# Side-chain changes in a minibinder against a bacterial OmpA-like domain-containing protein

Target sequence: MIADKAVRIILTGDLLFDIGKIELKPIAKKKLKEITKIIKQTPYMVNVIGHTDNIPVHSTIFPTNWELSVIRACVVARFFIEEMGIPAKKFYLSGHSYFQPVKSNDTAKNRAANRRVEIIITRERPYGTPISPENPPGSSYNRGLGLSSDNSGSLS

Starting binder: MDLTEIVLLALKGALKLAKKLKKPGEITFRPLGDEDIAVFLKDEDGVRYIEFRVENGKAIPRYAEYL

Predicted complex (target, then binder):
Amino acid sequence: MIADKAVRIILTGDLLFDIGKIELKPIAKKKLKEITKIIKQTPYMVNVIGHTDNIPVHSTIFPTNWELSVIRACVVARFFIEEMGIPAKKFYLSGHSYFQPVKSNDTAKNRAANRRVEIIITRERPYGTPISPENPPGSSYNRGLGLSSDNSGSLS
Amino acid sequence: MDLTEIVLLALKGALKLAKKLKKPGEITFRPLGDEDIAVFLKDEDGVRYIEFRVENGKAIPRYAEYL
């Protein structure tokens, strides 16, 4: 049996962003352009996963490390989608806050390693395919699952 | 509305519905189209799947199931 292949690429926060910023550094864009070549050569899904260290964030934009981890993933995914032209449907975006450290959060050096974005290129779909929607995303197809209490077939 | 805004609105909506996603956990997003986004909320008990439509600055849940 041939298992699905996966490519896991880890980019540290210091490579991607200046301290306190979410704008990609020029060196980061160069690395992401190299990764784009790999992505475009396969029909594989791409999961962009953001991580923080355990230091609390209390900004109005990032009330918690959940938001920070997710927005870091978004910034990287948007580079691939908007600047490199890769279809958005190839992407999953994930955030883990600080709950998936690669090193203990007890030193500044270790926290720097934990501040990272992972890019997973794989045939594997996280969580499998949801059963209820049978049509392509954004389709005009009725999303009615026999559960709907309204005419659109949705939960609202 | 750009992808970041859509994702943050969906995150806000998903966290309200989950209420207790503290740790260990993962939140995953899949764009479904221009106005639609799926959210997977993973915790120790399992994965909740929610589809949102984003319109008028709000993420409106359209479908949910526990995977």
């Amino acid at each position: 049996m041939i298992a699905d292949k996966a490519v896991r690429i880890i980019l540290t926060g210091d490579l991607l962003f200046d301290i306190g910023k979410i704008e990609l550094k020029p060196i980061a864009k160069k690395k992401l352009k190299e990764i784009t070549k790999i992505i475009k050569q396969t029909p594989y899904m791409v999961n962009v996963i953001g991580h923080t260290d355990n230091i609390p964030v209390h900004s109005t934009i990032f009330p918690t490390n959940w938001e920070l981890s997710v927005i870091r993933a978004c910034v990287v995914a948007r580079f691939f989608i908007e600047e490199m032209g890769i279809p958005a449907k190839k992407f999953y975006l994930s955030g883990h806050s600080y709950f998936q450290p690669v090193k203990s959060n007890d030193t500044a050096k270790n926290r720097a390693a934990n501040r990272r974005v992972e890019i997973i290129i794989t045939r594997e779909r996280p969580y499998g395919t949801p059963i209820s929607p049978e049509n392509p995303p954004g389709s005009s197809y009725n999303r009615g699952l026999g559960l709907s209490s309204d005419n659109s077939g949705s939960l609202s | 509305m750009d992808l970041t805004e859509i994702v943050l609105l969906a995150l806000k909506g998903a966290l309200k519905l989950a209420k207790k996603l503290k740790k260990p956990g993962e939140i995953t997003f899949r764009p479904l189209g221009d106005e639609d986004i799926a959210v997977f909320l993973k915790d120790e008990d399992g994965v909740r799947y929610i589809e949102f439509r984003v319109e008028n600055g709000k993420a409106i849940p359209r479908y949910a199931e526990y995977l």

Every effect on binding described here was predicted from computed structures, not measured.

## The binder's helix and the sheet beside it

In round 1, the binder received Leu11Arg + Phe40Ile, and predicted affinity fell sharply from the baseline, initially the starting design. The helix residue Leu11 had rested against the target's Glu67 and Val70. Arginine paired with Glu67 and reached Trp66 but left Val70, while Ile40 kept contact with the target's Tyr127. The binder moved, losing hydrogen bonds to the target's Arg78 and His96, so the new salt bridge apparently could not offset the disruption.

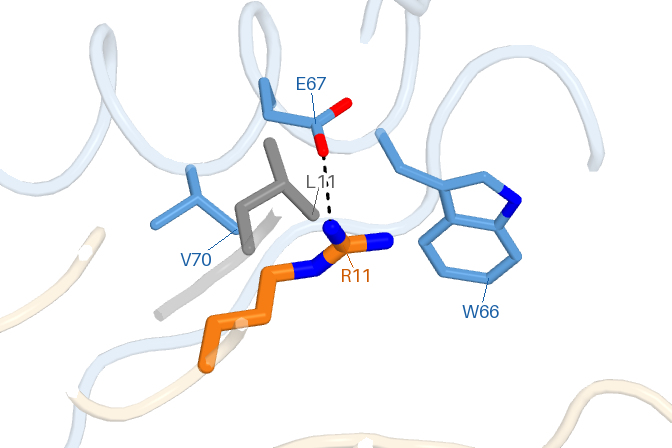
Leu11Arg beside the target's Trp66, Glu67 and Val70, with the old side chain gray, the new one orange and target residues blue. These views use one predicted model apiece and draw its polar contacts as dashes; the text follows the consensus of the predictions, so the two can differ.

Round 2 tried Leu11Ile + Ile27Gln, and computed binding again dropped steeply. No reliable bound arrangement emerged, leaving no new contacts to compare. Ile27, on the binder's first strand, had lain against the target's Trp66. A polar amide might suit that aromatic surface poorly, and β-branched isoleucine favors helices less than leucine, but neither change was isolated.

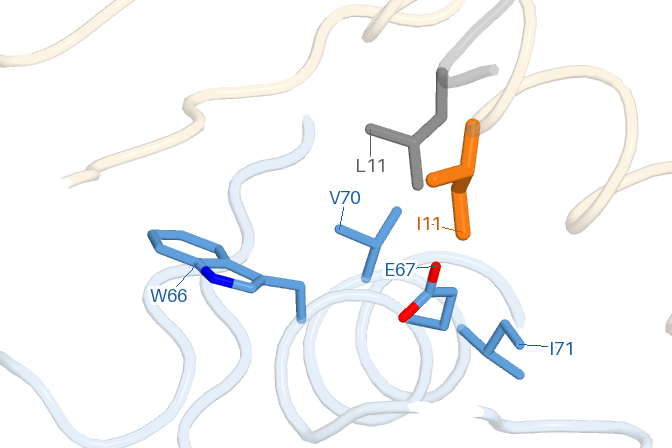
Leu11Ile with the target's Trp66, Glu67, Val70 and Ile71.

Asp2Ser + Phe40Tyr, in round 3, left predicted affinity essentially unchanged and was not adopted. Near the binder's N-terminus, serine gave up the salt bridge to the target's Arg78. On the second strand, Tyr40 added the target's Tyr92 to its existing Tyr127 contact. The effects may have canceled, or both may have been small.

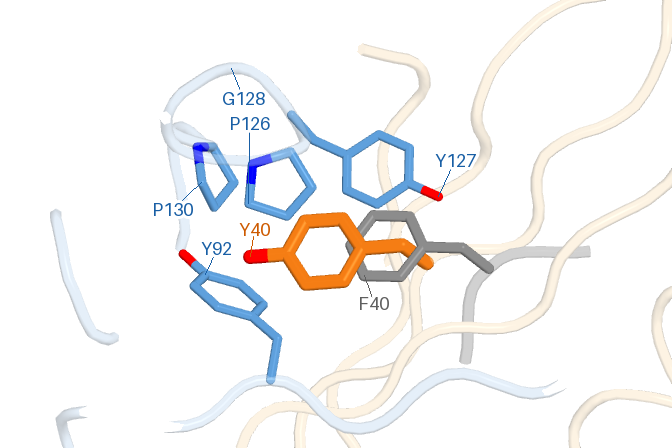
Phe40Tyr among the target's Tyr92, Tyr127 and Pro130.

## The sheet and its flanking contacts

With Arg30Lys + Glu51Leu in round 4, the binder was predicted to bind more tightly, and this became the baseline. On the first strand, Lys30 preserved arginine's contact with the target's Tyr92 and hydrogen bond to the Lys89 backbone, and also bonded to the Phe91 backbone. On the third strand, Leu51 met the target's Pro133, where glutamate had found no lasting partner. The binder resettled, gaining contacts with the target's Ile131 and Pro137. Backbone recognition and nonpolar burial could both have contributed.

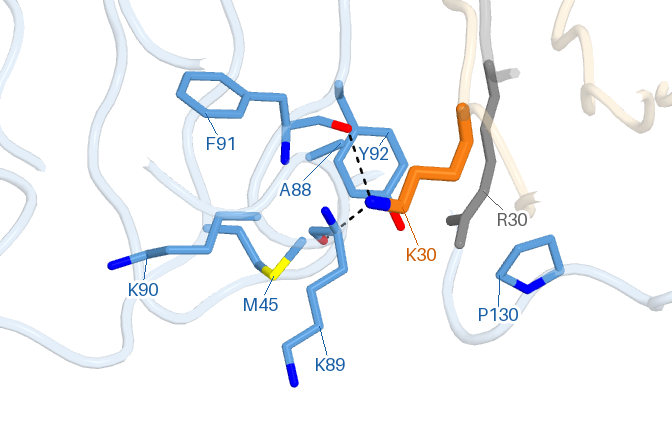
Arg30Lys near the target's Lys89, Phe91 and Tyr92.

Round 5 introduced Asp2Tyr + Lys42Tyr, which was expected to hurt binding. Tyr42, on the second strand, turned a marginal contact with the target's Tyr127 into packing and a hydrogen bond. However, Tyr2 abandoned the target's Arg78, and the binder's Thr4 lost its hydrogen bond there too. Since the salt bridge had been lost without net cost in round 3, this wider release of Arg78 may have mattered more.

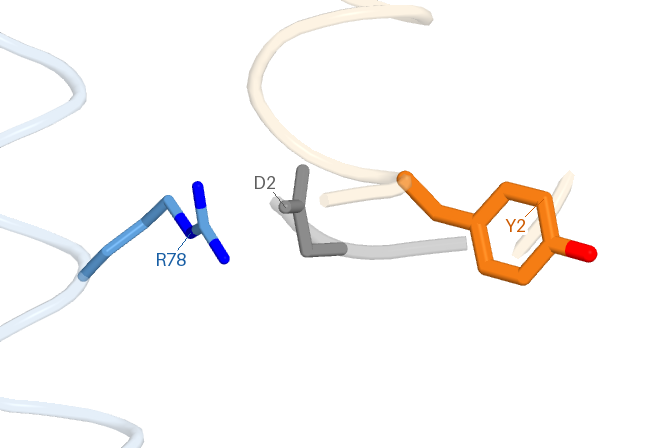
Asp2Tyr beside the target's Arg78.

Predicted affinity rose in round 6 with Leu15Phe + Leu17Ile + Asp36Tyr, and all three were carried forward. In the helix, Leu15 had only grazed the target's Glu67, whereas phenylalanine lay against Trp66; position 17 went from a faint contact to no persistent one. On the second strand, Tyr36 replaced a carboxylate against the target's Pro133. Aromatic rings pair well with both tryptophan and proline, offering two plausible sources of the gain.

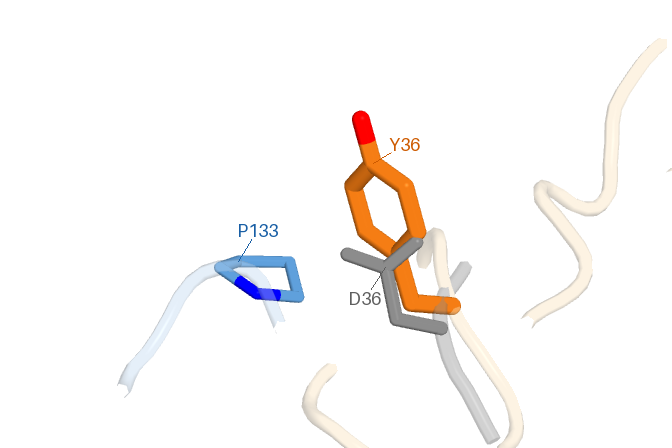
Asp36Tyr next to the target's Pro133.

In round 7, Lys30Glu + Phe40Tyr + Tyr66Ile lowered computed binding. Glu30 formed a salt bridge with the target's Arg125 and a hydrogen bond with Tyr92, but surrendered the backbone bonds to Lys89 and Phe91. Tyr40 lost the target's Pro130, and the binder's position 66 stayed unengaged. The binder also shifted, breaking its Tyr49 hydrogen bond to the target's Ile131. A likely factor was that a carboxylate cannot donate hydrogen bonds to backbone carbonyls as lysine can.

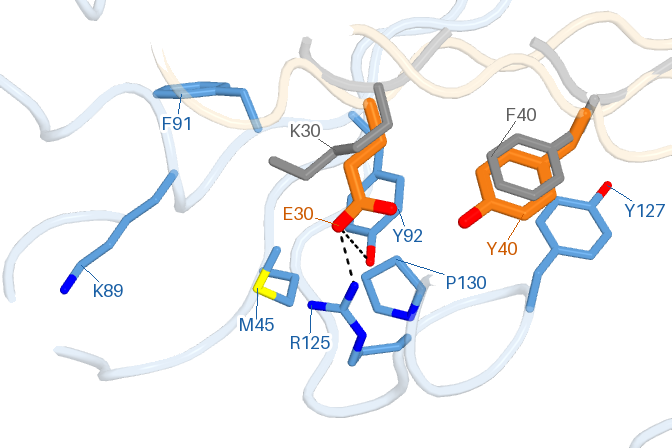
Lys30Glu and Phe40Tyr with the target's Lys89, Phe91, Tyr92, Arg125, Tyr127 and Pro130.

## The paired strands and the Trp66 surface

Round 8 combined Phe15Trp + Phe29Tyr, and the design was predicted to bind much more weakly. The larger Trp15 no longer lay against the target's Trp66. On the first strand, Tyr29 retained phenylalanine's contacts with the target's Val70 and Leu93, including the backbone pairing, but the binder's neighboring Pro31 lost Leu93. A hydroxyl in this nonpolar site may have been costly, as may the lost ring contact.

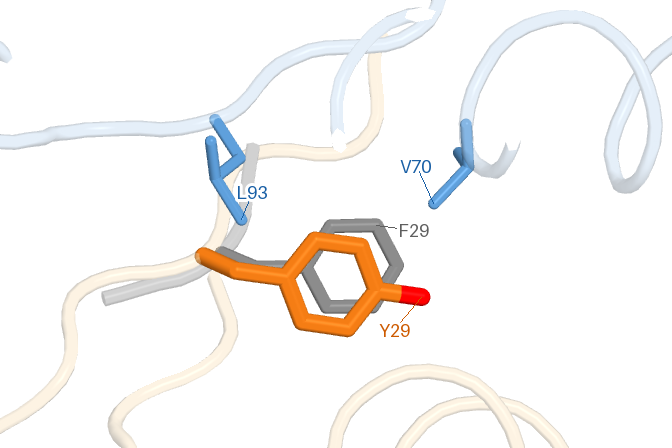
Phe29Tyr against the target's Val70 and Leu93.

Computed binding went up with Gly25Thr + Ile27Val in round 9, making this the new baseline. Thr25 kept glycine's backbone hydrogen bond to the target's His96 and added side-chain contact with Phe99. The smaller Val27 still touched the target's Trp66 and paired with Gly95. As the binder adjusted, its Leu11 and Pro24 reached Trp66 while Leu21 withdrew. Threonine favors strands far more than glycine and may have steadied this edge, although its contribution was not isolated.

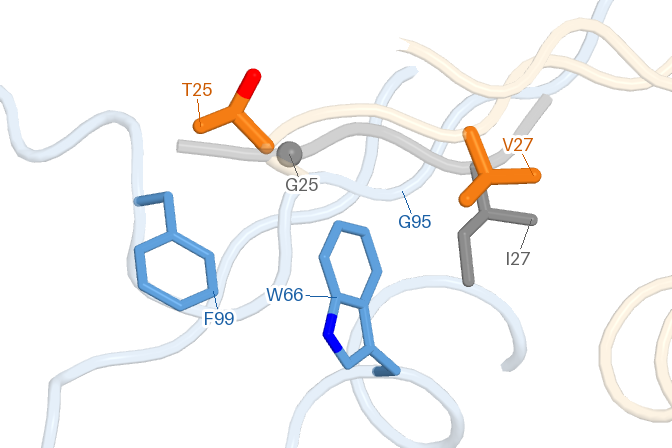
Gly25Thr and Ile27Val beside the target's Trp66, Gly95 and Phe99.

Leu9Trp + Glu26Met + Arg62Lys, in round 10, reduced predicted affinity. On the first strand, methionine still touched the target's His96 but could not reproduce glutamate's hydrogen bonds to His96 and Tyr127. In the helix, Trp9 lost leucine's contact with the target's Ser156, while position 62 on the fourth strand remained peripheral. The missing hydrogen bonds offered the most direct explanation.

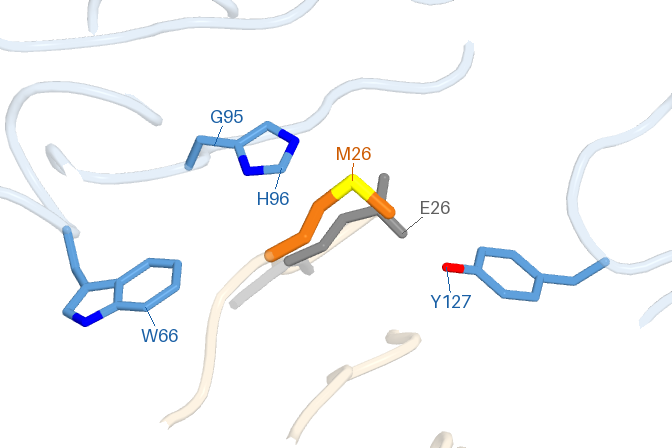
Glu26Met with the target's Trp66, Gly95, His96 and Tyr127.

Round 11 tested Phe15Glu + Ala64Leu, and the binder was predicted to bind more weakly. Glu15 lost the ring contact with the target's Trp66 and found no replacement. Leu64, on the fourth strand, touched the target's Leu147 just as alanine had, while contacts elsewhere with Pro130 and Ile131 disappeared. Alongside rounds 6 and 8, this suggested that phenylalanine suited position 15 particularly well.

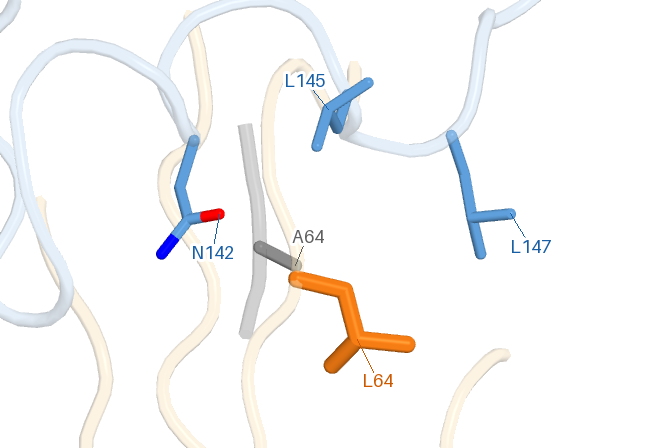
Ala64Leu near the target's Asn142, Leu145 and Leu147.

## The target's proline-rich loop and central strand

In round 12, Leu32Asp + Phe40Val + Gly57Ala brought a large fall in predicted affinity. Leu32, on the first strand, had bridged the target's Pro130 and Pro133; aspartate merely brushed Ile131. Val40 kept the target's Tyr127 but also lost Pro130, and the loop residue Ala57 shed glycine's faint contacts with the target's tail. Stripping nonpolar cover from the prolines and placing a charge nearby probably accounted for much of the decline.

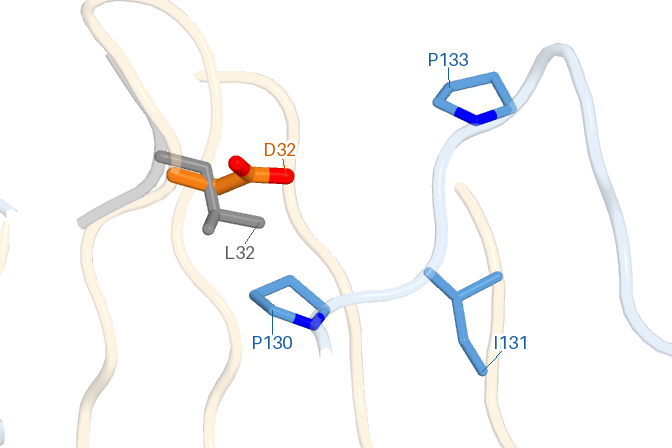
Leu32Asp beside the target's Pro130, Ile131 and Pro133.

Val27Ile + Arg62Tyr made no clear difference to computed binding in round 13, and the baseline stood. The restored Ile27 retained its contact with the target's Trp66 and its pairing with Gly95, while Tyr62 reached Pro133. Elsewhere, the binder's helix lost contacts with the target's Val70 and Trp66. Either branched hydrophobic residue thus appeared workable at position 27.

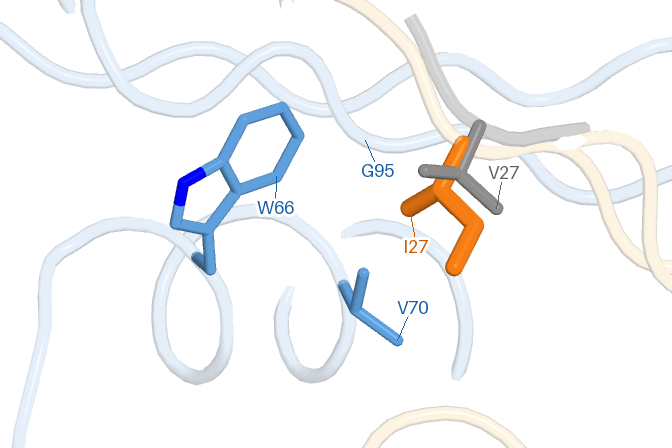
Val27Ile with the target's Trp66, Val70 and Gly95.

Predicted affinity also held level in round 14, with Gly33Ser + Phe40Trp, and neither change was kept. The binder's loop position 33 had no lasting target partner before or after. Trp40 added the target's Tyr92 to Tyr127 and Pro130, but the binder's Pro31 and Tyr49 lost contacts. The larger ring seemed to redistribute packing without improving it.

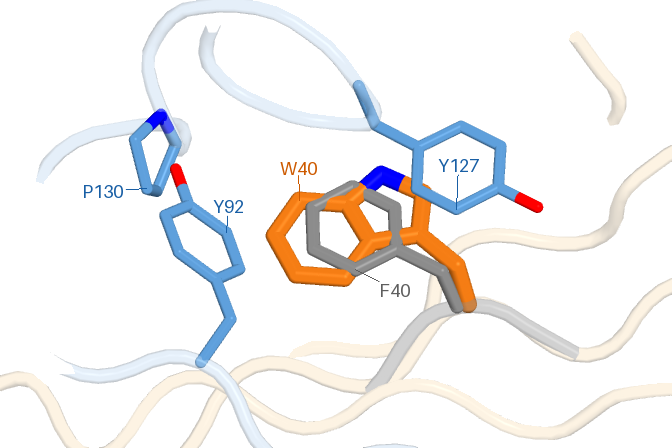
Phe40Trp among the target's Tyr92, Tyr127 and Pro130.

Round 15 applied Phe29Arg + Phe40Tyr, and computed binding went down drastically, with no trustworthy placement of the binder. Because Tyr40 had been tolerated in round 3, Arg29 was the likelier cause. It would have put a charge where phenylalanine met the target's Val70 and Leu93, a site where tyrosine had also accompanied a large predicted loss.

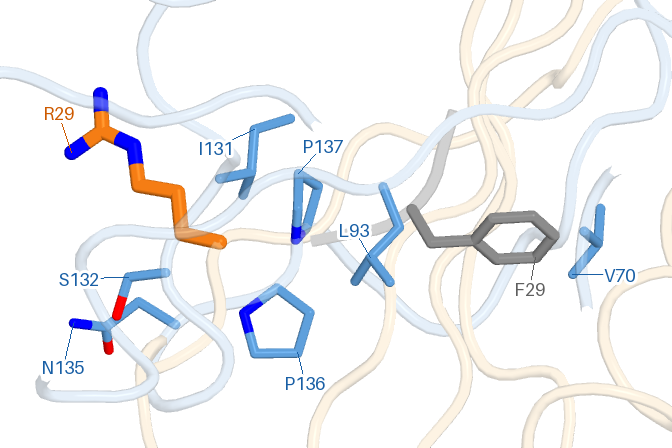
Phe29Arg, overlaid on the baseline's pose, with the target's Val70, Leu93 and residues spanning Ile131 to Pro137.

## The rim of the interface

Pro24Ile + Phe40Trp, in round 16, was expected neither to help nor to hurt, so the baseline was retained. In the loop before the first strand, isoleucine took over proline's contact with the target's Trp66, one nonpolar side chain replacing another. Trp40 again reached the target's Tyr92, and the binder's Pro31 again lost the target's Leu93.

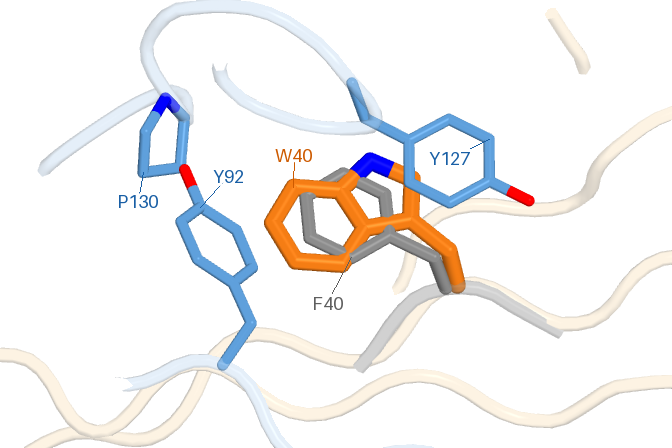
Phe40Trp with the target's Tyr92, Tyr127 and Pro130.

Round 17 used Pro24Ile + Phe40Trp + Tyr66Asp, which likewise left predicted affinity near the baseline and was set aside. Ile24 and Trp40 behaved as before, although the binder shifted. Near the binder's C-terminus, aspartate gave up tyrosine's contacts with the target's Gly144 and Leu145. As this was the only sequence difference from round 16, those contacts appeared to contribute little.

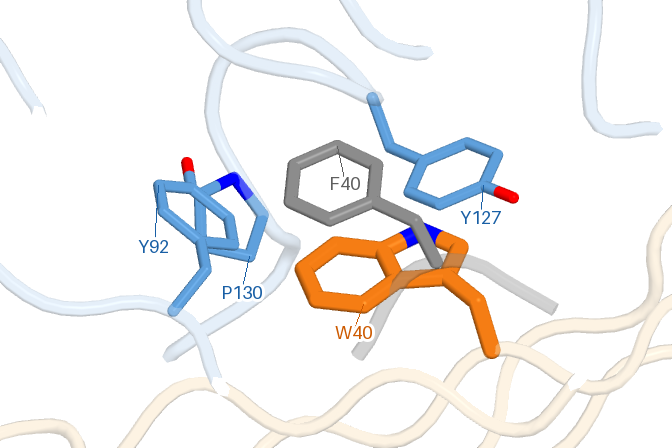
Phe40Trp alongside the target's Tyr92, Tyr127 and Pro130.

In round 18, Asp2Asn + Thr4Ser produced no appreciable change in computed binding and was not adopted. Asn2 stayed against the target's Arg78 without a salt bridge. At the start of the helix, Ser4 preserved the hydrogen bond to Arg78 but, lacking threonine's methyl group, lost the target's Cys74. A hydroxyl at position 4 appeared sufficient even without a charge at position 2.

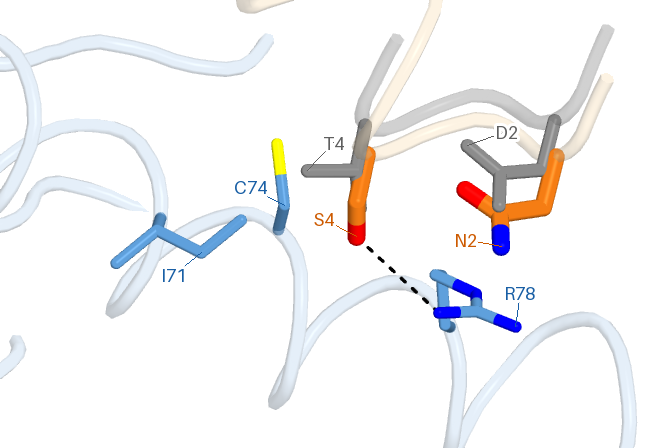
Asp2Asn and Thr4Ser near the target's Ile71, Cys74 and Arg78.

## What the predictions favor for this target

The best design came from round 9 and carried Leu15Phe + Leu17Ile + Gly25Thr + Ile27Val + Arg30Lys + Asp36Tyr + Glu51Leu. It was predicted to bind far more tightly than the starting binder, with a confidently modelled interface.

Final binder: MDLTEIVLLALKGAFKIAKKLKKPTEVTFKPLGDEYIAVFLKDEDGVRYILFRVENGKAIPRYAEYL

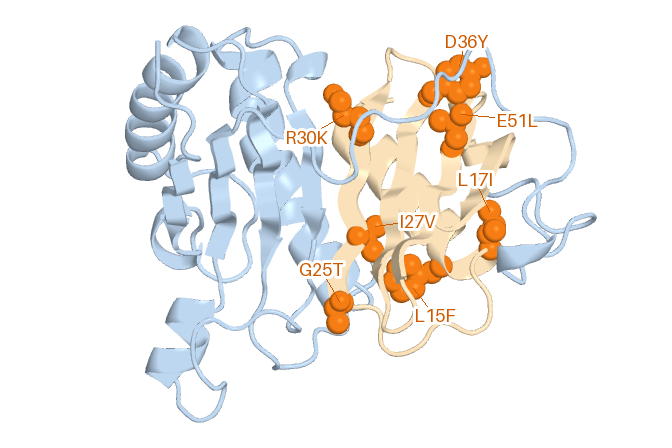
The final complex, with the target pale blue, the binder pale orange and side chains that differ from the start shown as orange spheres.

Because changes were made in groups, these preferences remained inferences. The predictions favored a binder strand paired with the target's Leu93 to His96. Along that strand, they favored threonine at 25, glutamate at 26 to bond with the target's His96 and Tyr127, valine or isoleucine at 27, and phenylalanine at 29 against the target's Val70 and Leu93. Lysine at 30 suited the backbone of the target's Lys89 and Phe91.

On either side, nonpolar cover was preferred. The binder's Leu11 and Phe15 covered the target's Trp66, while its Leu32, Tyr36 and Leu51 covered the loop around the target's Pro130 and Pro133. Position 40 did best with an aromatic ring against the target's Tyr127, with no predicted gain beyond phenylalanine. The target's Arg78 seemed adequately served by a hydroxyl at binder position 4, and binder positions 24, 33 and 66 tolerated the substitutions in rounds 14, 16 and 17.

The predictions argued against charged or polar groups at binder positions 11, 27, 29 and 32, tryptophan or glutamate at 15, and smaller aliphatic residues at 40. They also disfavored giving up the hydrogen bonds at 26 and 30, or trading established packing and backbone bonds for a new salt bridge.